# Reading a nanobody's interface with TonB

The target is the energy transducer TonB from *Moraxella atlantae*, possibly a single domain of it, and the binder is a 114-residue nanobody. Nothing here was made or measured: all structures and binding effects are computed.

Target sequence: MAQNNESIKFGNGDAAWKTKPNLNFSGNLARIIEVQNLSNMKVQLHVNDKGKINSVMITRSSGNAQVDSAVSQRLRSAKLKPFIRNGVAVSGIGNLTIQLH

Starting nanobody: QVQLVESGGGLVQAEGSLRLSCLVSGDIFFFGVLGWYRQAPGKQREFVARITIVGGTLYADSVRGRFTISKDNSKKTLYLQMGSLQPEDTAVYYCRLKGDAVYWGQGTQVTVSS

Here is the predicted structure of the unmutated complex.
Amino acid sequence: MAQNNESIKFGNGDAAWKTKPNLNFSGNLARIIEVQNLSNMKVQLHVNDKGKINSVMITRSSGNAQVDSAVSQRLRSAKLKPFIRNGVAVSGIGNLTIQLH
Amino acid sequence: QVQLVESGGGLVQAEGSLRLSCLVSGDIFFFGVLGWYRQAPGKQREFVARITIVGGTLYADSVRGRFTISKDNSKKTLYLQMGSLQPEDTAVYYCRLKGDAVYWGQGTQVTVSS
């Protein structure tokens, strides 16, 4: 069968954001991130050919469910510039690290 | 391609001040922990300061109270305001961004004369 797997793989350094995620937390979340010994979080994004993030899958938890949920929500509210391959917009799969420390 | 470009180093008398800048190309700026490190001749590179994505700061004991790390998100620029400089602060200062990978700038020389 013809290829259905035209997604571009991308990482933190490759992403071009149309709408940047706001990861400047305040209040209790900021305190949790500053004082707890959290792991750096890893996520996988599935991005359609319009730059919309269709899913955010956590591949490595921070160790705090409230932080995990907040970061995921902020990522789902962001949007990437569409990926272009040979002049055509395509989907992307991104593996990102969110450095909490 | 992520690039970190330091500026603001130079020769200064003891008790003087300098402000270092690090311009970061790319949106990785918003996801990483940004920091300053320094390396004096014949020594290992050592931590100076870092700032988290939420703006929390941490300083090496040797610089606490004298140096201030900050960032300007609109300019994708990291700063180090250095005050009360001493000859022991003489080093090459490096900007560092920790994300999926670690990115380093080329360094900027700071020389503090007595």

Numbering runs sequentially along each chain, not by an antibody scheme.

The starting design, our first lead, uses all three binding loops. In CDR1, Asp27 hydrogen-bonds to the backbone of target Trp17, Ile28 touches Asn12, Phe30 meets Lys20, and Phe31 lies against Trp17, Pro21, Leu23 and Ile98. In CDR2, Ile53 contacts target Leu23, while Val54 reaches Phe25 and Ile33. In CDR3, Gly99 and Asp100 hydrogen-bond to Gln99 and Thr97 on a target strand. Every substitution below is in the binder.

## Trial 1

What does Arg50→Phe + Thr52→Val do in CDR2?

Prediction: Binding is reduced, and the variant has no reliable placement. Arg50 has no steady target contact and Thr52 only grazes target Leu100, so the contacts do not explain the loss from these more hydrophobic replacements.

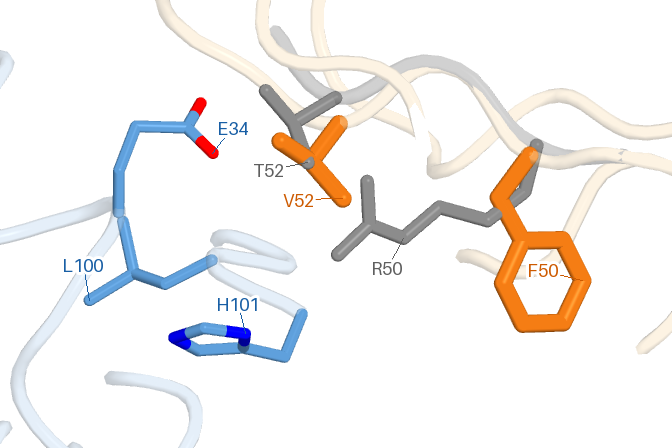
Arg50→Phe + Thr52→Val overlaid on the earlier pose, with old side chains gray, new ones orange, and target Glu34, Leu100 and His101 blue. In every panel, a dashed line is a polar contact in that particular model; the text counts only contacts that most of the models share.

## Trial 2

How does Asp27→Phe + Ile53→Thr fare?

Prediction: Computed binding goes down, and the pose becomes uncertain. Phenylalanine cannot reproduce Asp27's side-chain hydrogen bonding at target Trp17, and threonine offers target Leu23 less nonpolar surface than isoleucine. Neither change can be blamed individually.

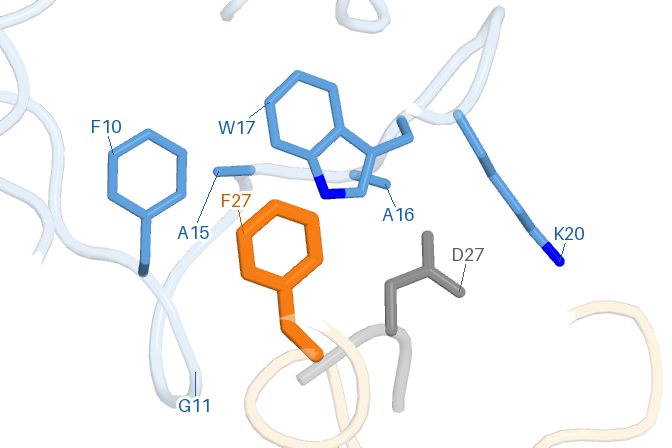
Asp27→Phe beside target Ala16, Trp17 and Lys20.

## Trial 3

What follows from Phe31→Trp in CDR1?

Prediction: The variant is predicted to bind more weakly, without a dependable pose. Phe31 sits among target Trp17, Pro21, Leu23 and Ile98, and tryptophan's double ring may be too bulky for that hydrophobic patch.

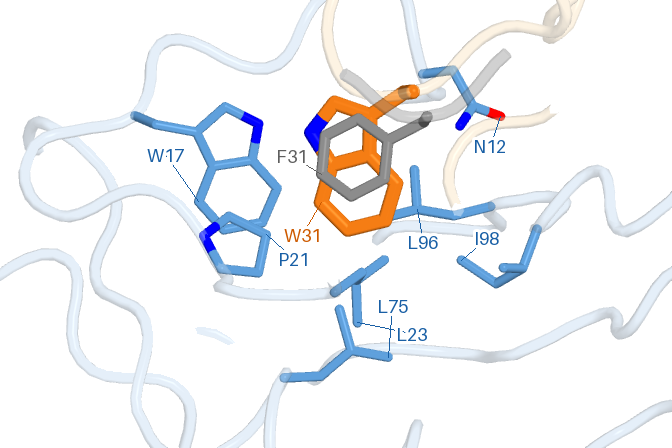
Phe31→Trp among target Trp17, Pro21, Leu23 and Ile98.

## Trial 4

What is the effect of Ile53→Ala in CDR2?

Prediction: A large predicted gain makes this the current lead. Position 53 gives up its contact with target Leu23 and forms a backbone-to-backbone hydrogen bond with target Gln99. Binder Phe30, Phe31 and Val54 gain contacts with target Pro21, Leu96 and Leu100, respectively, although Val33 loses target His101 and Asp100 loses Asn12. The small methyl group probably lets the loop settle against the target's strand.

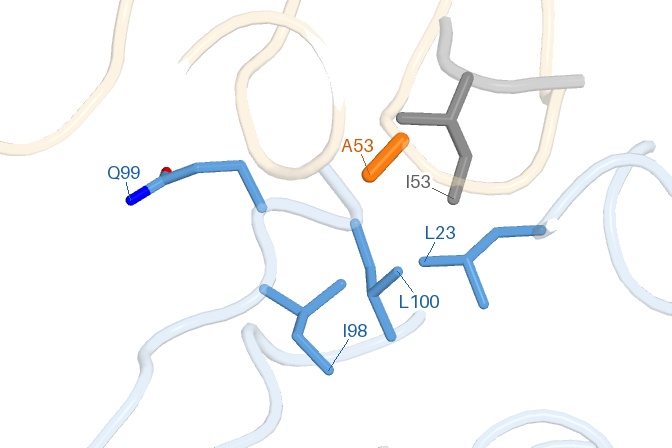
Ile53→Ala with target Leu23, Ile98, Gln99 and Leu100.

## Trial 5

What happens with Gly99→Ser in CDR3?

Prediction: Predicted binding is essentially unchanged, so glycine stays. Its backbone hydrogen bond to target Gln99 gives way to a faint contact from serine, suggesting that this bond is dispensable.

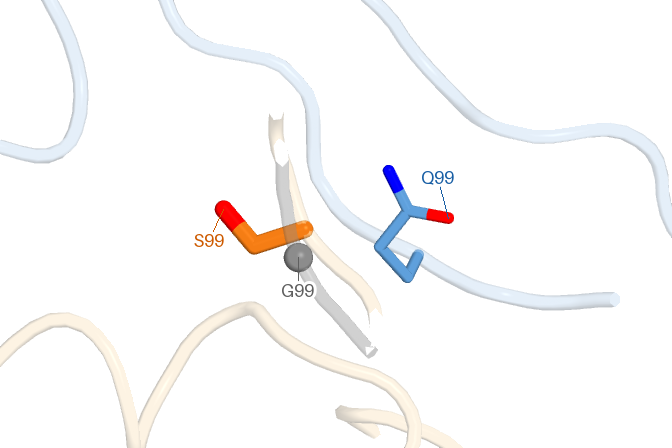
Gly99→Ser next to target Gln99.

## Trial 6

How does Ile28→Ser + Ala53→Ile compare with the current lead?

Prediction: The predicted effect is strongly negative, and no trustworthy pose emerges. Serine shortens the side chain resting on target Asn12, while isoleucine restores bulk where Ala53 bonds to target Gln99. The latter may reverse the gain of trial 4, though serine could contribute.

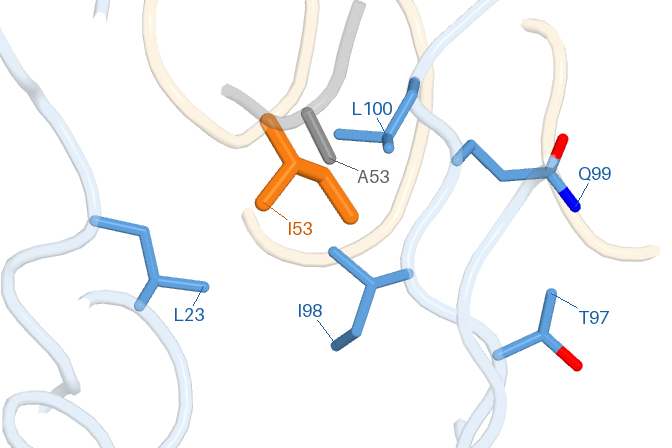
Ala53→Ile near target Leu23, Ile98 and Gln99.

## Trial 7

What about Ala53→Ile + Val54→Ile?

Prediction: Computed binding drops sharply, leaving the placement unresolved. Val54 already contacts target Phe25, Ile33 and Leu100, and Ala53 lies against the target's strand. Enlarging both neighbors plausibly crowds the loop.

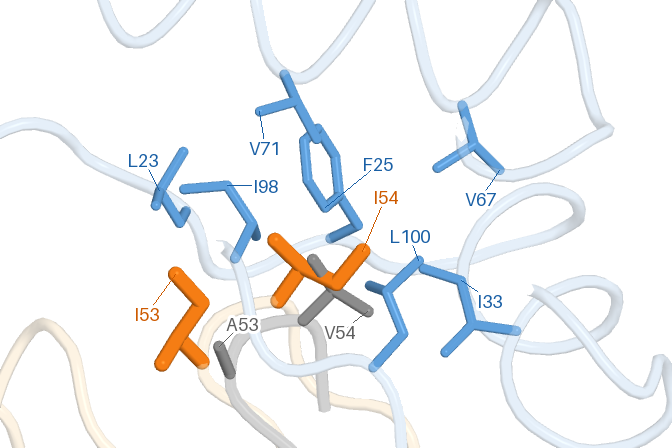
Ala53→Ile + Val54→Ile with target Leu23, Phe25, Ile33 and Leu100.

## Trial 8

What comes of Gly56→Lys in CDR2?

Prediction: There is no clear change in predicted binding, and the current lead stands. Glycine only brushes target Ile33, whereas lysine lies along helical Ile33 and Glu34 and hydrogen-bonds to the backbones of Glu34 and Gln36. Binder Thr57 loses its hydrogen bond to Glu34, which may offset the additions.

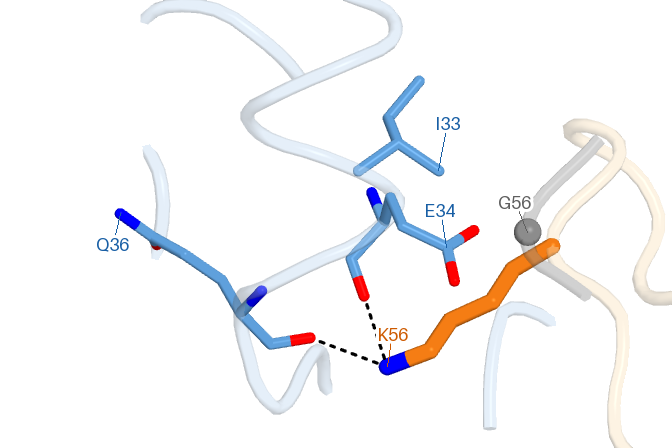
Gly56→Lys beside target Ile33, Glu34 and Gln36.

## Trial 9

How does the design respond to Val54→Arg + Gly99→His?

Prediction: A large predicted loss follows, with no credible pose. Arginine brings a long, charged side chain to valine's hydrophobic site at target Phe25, Ile33 and Leu100. Histidine adds a ring where glycine bonds to target Gln99. Either could be responsible.

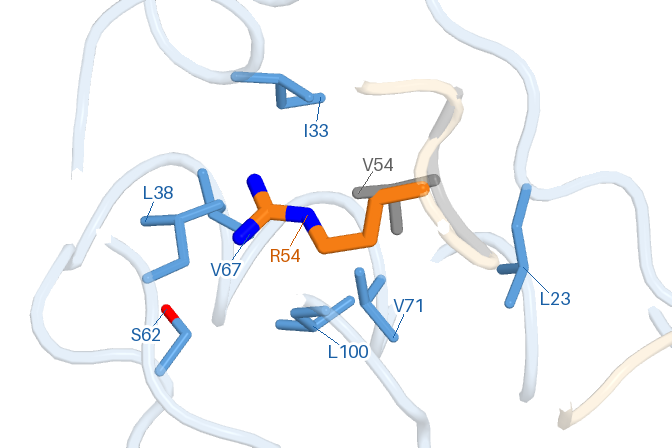
Val54→Arg overlaid on the earlier pose, near target Leu23, Ile33 and Leu100.

## Trial 10

Where does Ile28→Tyr + Gly56→Asp leave the design?

Prediction: It is expected to bind much more weakly, and its position is uncertain. Tyrosine puts a large ring where Ile28 meets target Asn12. Aspartate, unlike the tolerated lysine, might be repelled by target Glu34. Their effects cannot be separated.

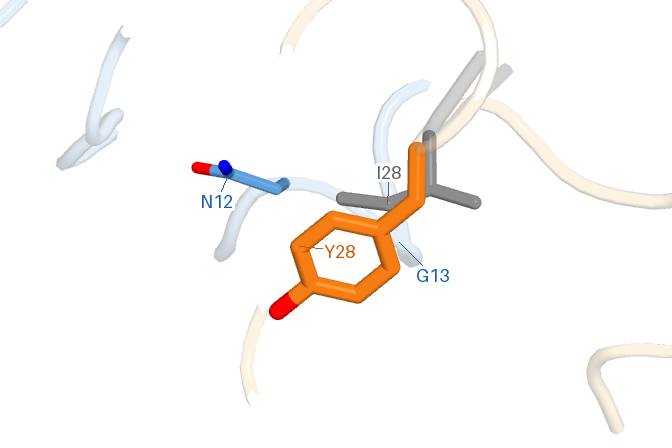
Ile28→Tyr near target Asn12 and Gly13.

## Trial 11

What is the result of Phe31→Thr + Ala53→Leu?

Prediction: Predicted binding is greatly reduced, with no settled pose. In the current lead, Phe31 covers a hydrophobic patch that includes target Leu75, Leu96 and Ile98, and both substituted residues bond to target Gln99 through their backbones. Threonine offers less nonpolar surface, and leucine again enlarges position 53, possibly obstructing the backbone pairing.

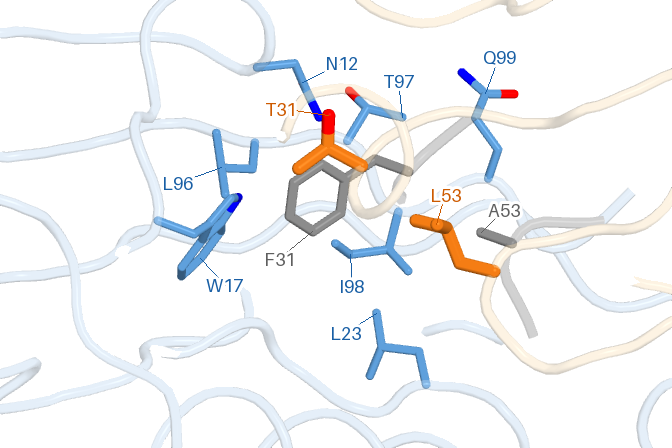
Phe31→Thr + Ala53→Leu with target Trp17, Leu23, Leu96, Ile98 and Gln99.

## Trial 12

What does Gly32→Leu do in CDR1?

Prediction: The predicted effect is negative. Like glycine, leucine hardly meets target Gln99. Binder Phe30 gains contact with target Trp17, but Asp27 loses its hydrogen bond and packing there, and Ile28 leaves target Asn12. Replacing the flexible glycine seems to reshape the loop.

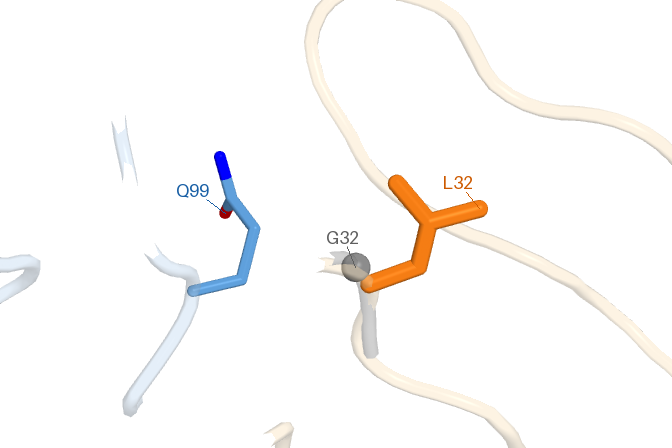
Gly32→Leu beside target Gln99.

## Trial 13

How does Phe31→Leu + Gly56→Lys perform?

Prediction: Computed binding goes up, and this becomes the current lead. Leu31 keeps target Leu96, Ile98 and the backbone bond with Gln99, but relinquishes Trp17, Pro21, Leu23 and Leu75. Binder Phe30 picks up Trp17, Val54 picks up Leu23, and Asp27 reaches target Ala16. Lys56 lies on target Ile33 and Glu34 and bonds to Gln36's backbone, while Thr57 again loses its bond to Glu34.

Lysine alone was neutral, so leucine appears to make the difference, at least alongside it. The smaller side chain may let its neighbors fit better.

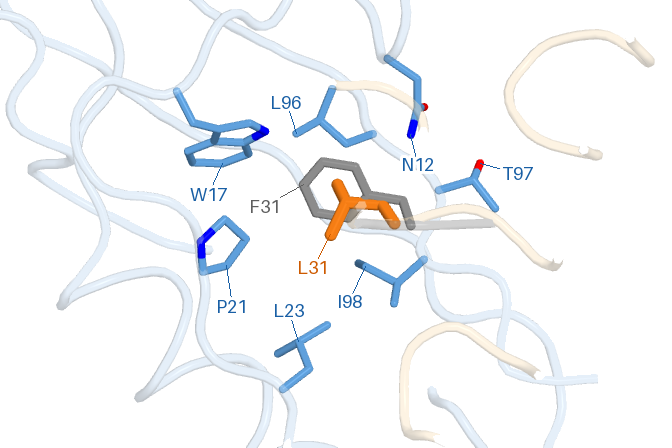
Phe31→Leu among target Trp17, Leu23, Leu96 and Ile98.

## Trial 14

What happens with Phe30→Lys + Leu31→Tyr?

Prediction: The predicted loss is large, and the complex cannot be placed with confidence. Lysine replaces a ring resting on target Trp17, Lys20 and Pro21, and may repel Lys20. Tyrosine brings bulk and a hydroxyl to leucine's nonpolar site at target Leu96 and Ile98. Both are plausible causes.

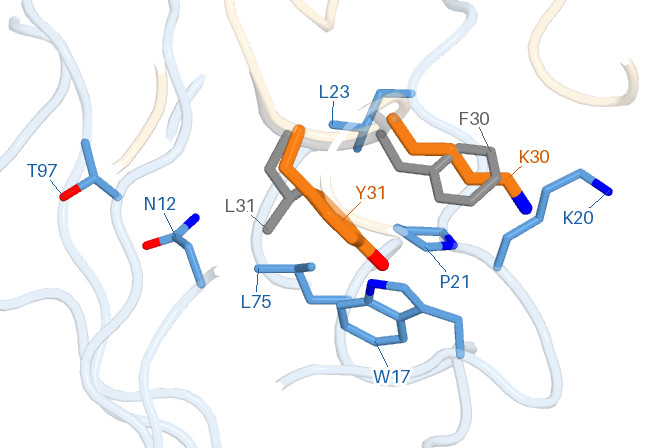
Phe30→Lys + Leu31→Tyr overlaid on the earlier pose, near target Trp17, Lys20, Pro21 and Leu23.

## Trial 15

What follows from Phe30→Gly?

Prediction: Computed binding falls steeply. The ring's contacts with target Trp17, Lys20 and Pro21 vanish, leaving a glancing touch on Leu23. Binder Asp27 loses its hold on Trp17, Ile28 leaves target Asn12, and binder Lys76 comes close to the like-charged target Lys20. Phe30 thus appears to anchor this stretch of CDR1.

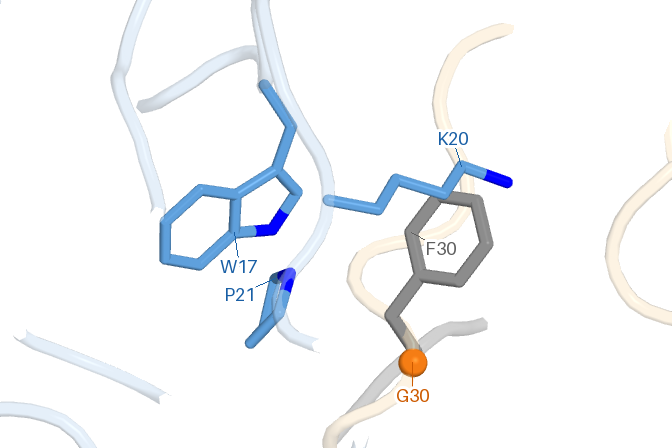
Phe30→Gly with target Trp17, Lys20 and Pro21.

## Trial 16

How does Leu31→Thr + Val33→Asn fare in CDR1?

Prediction: The variant is predicted to bind more weakly. Thr31 retains leucine's contacts, and Asn33 keeps valine's contact with target Gln99 while adding a hydrogen bond to His101's backbone. However, Ile28 loses target Asn12 and Val54 loses target Leu23. The more polar pair may cost more in desolvation and packing than the new bond returns.

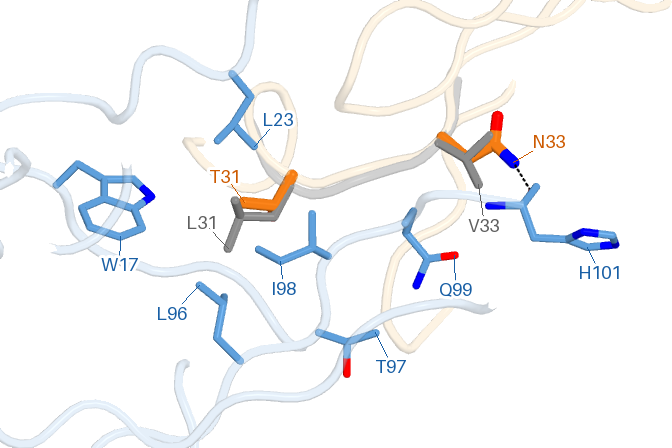
Leu31→Thr + Val33→Asn with target Leu96, Ile98, Gln99 and His101.

## What this target wants from a binder

The best design comes from trial 13 and carries Phe31→Leu + Ile53→Ala + Gly56→Lys. It is predicted to bind far more tightly than the start, with a confidently modelled interface.

Final nanobody: QVQLVESGGGLVQAEGSLRLSCLVSGDIFFLGVLGWYRQAPGKQREFVARITAVGKTLYADSVRGRFTISKDNSKKTLYLQMGSLQPEDTAVYYCRLKGDAVYWGQGTQVTVSS

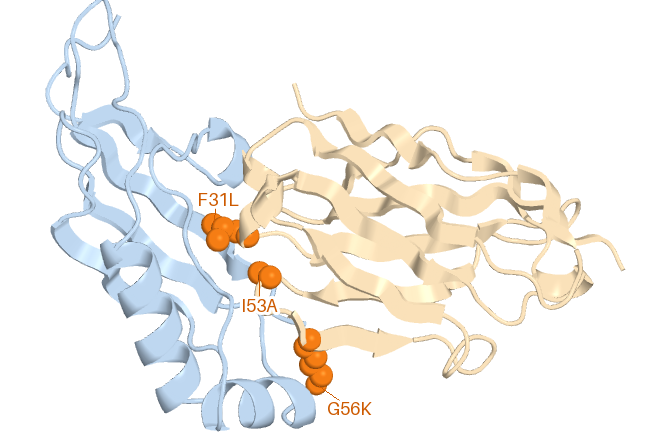
The final complex, with the target pale blue, the binder pale orange and the side chains that differ from the start as orange spheres.

The predictions favor backbone pairing with target Gln99 from binder positions 31 and 53, surrounded by well-fitted hydrophobic side chains. Position 53 does best with a small alanine. Position 31 favors leucine against target Leu96 and Ile98, and Phe30 supplies the ring against Trp17, Lys20 and Pro21.

The favored design also keeps Val54 on target Leu23, Phe25, Ile33 and Leu100, Asp27 at Trp17, and Ile28 at Asn12, although these binder residues were only changed in pairs. Lys56 suits the helix around target Glu34 but brings no predicted gain alone, and binder position 99 tolerates serine.

The predictions argue against removing Phe30's ring, placing tryptophan at 31, or replacing Gly32 with leucine. Less directly, they disfavor bulk at 53 and charge at 30 or 54. Extra hydrogen bonds alone are no guarantee of tighter predicted binding.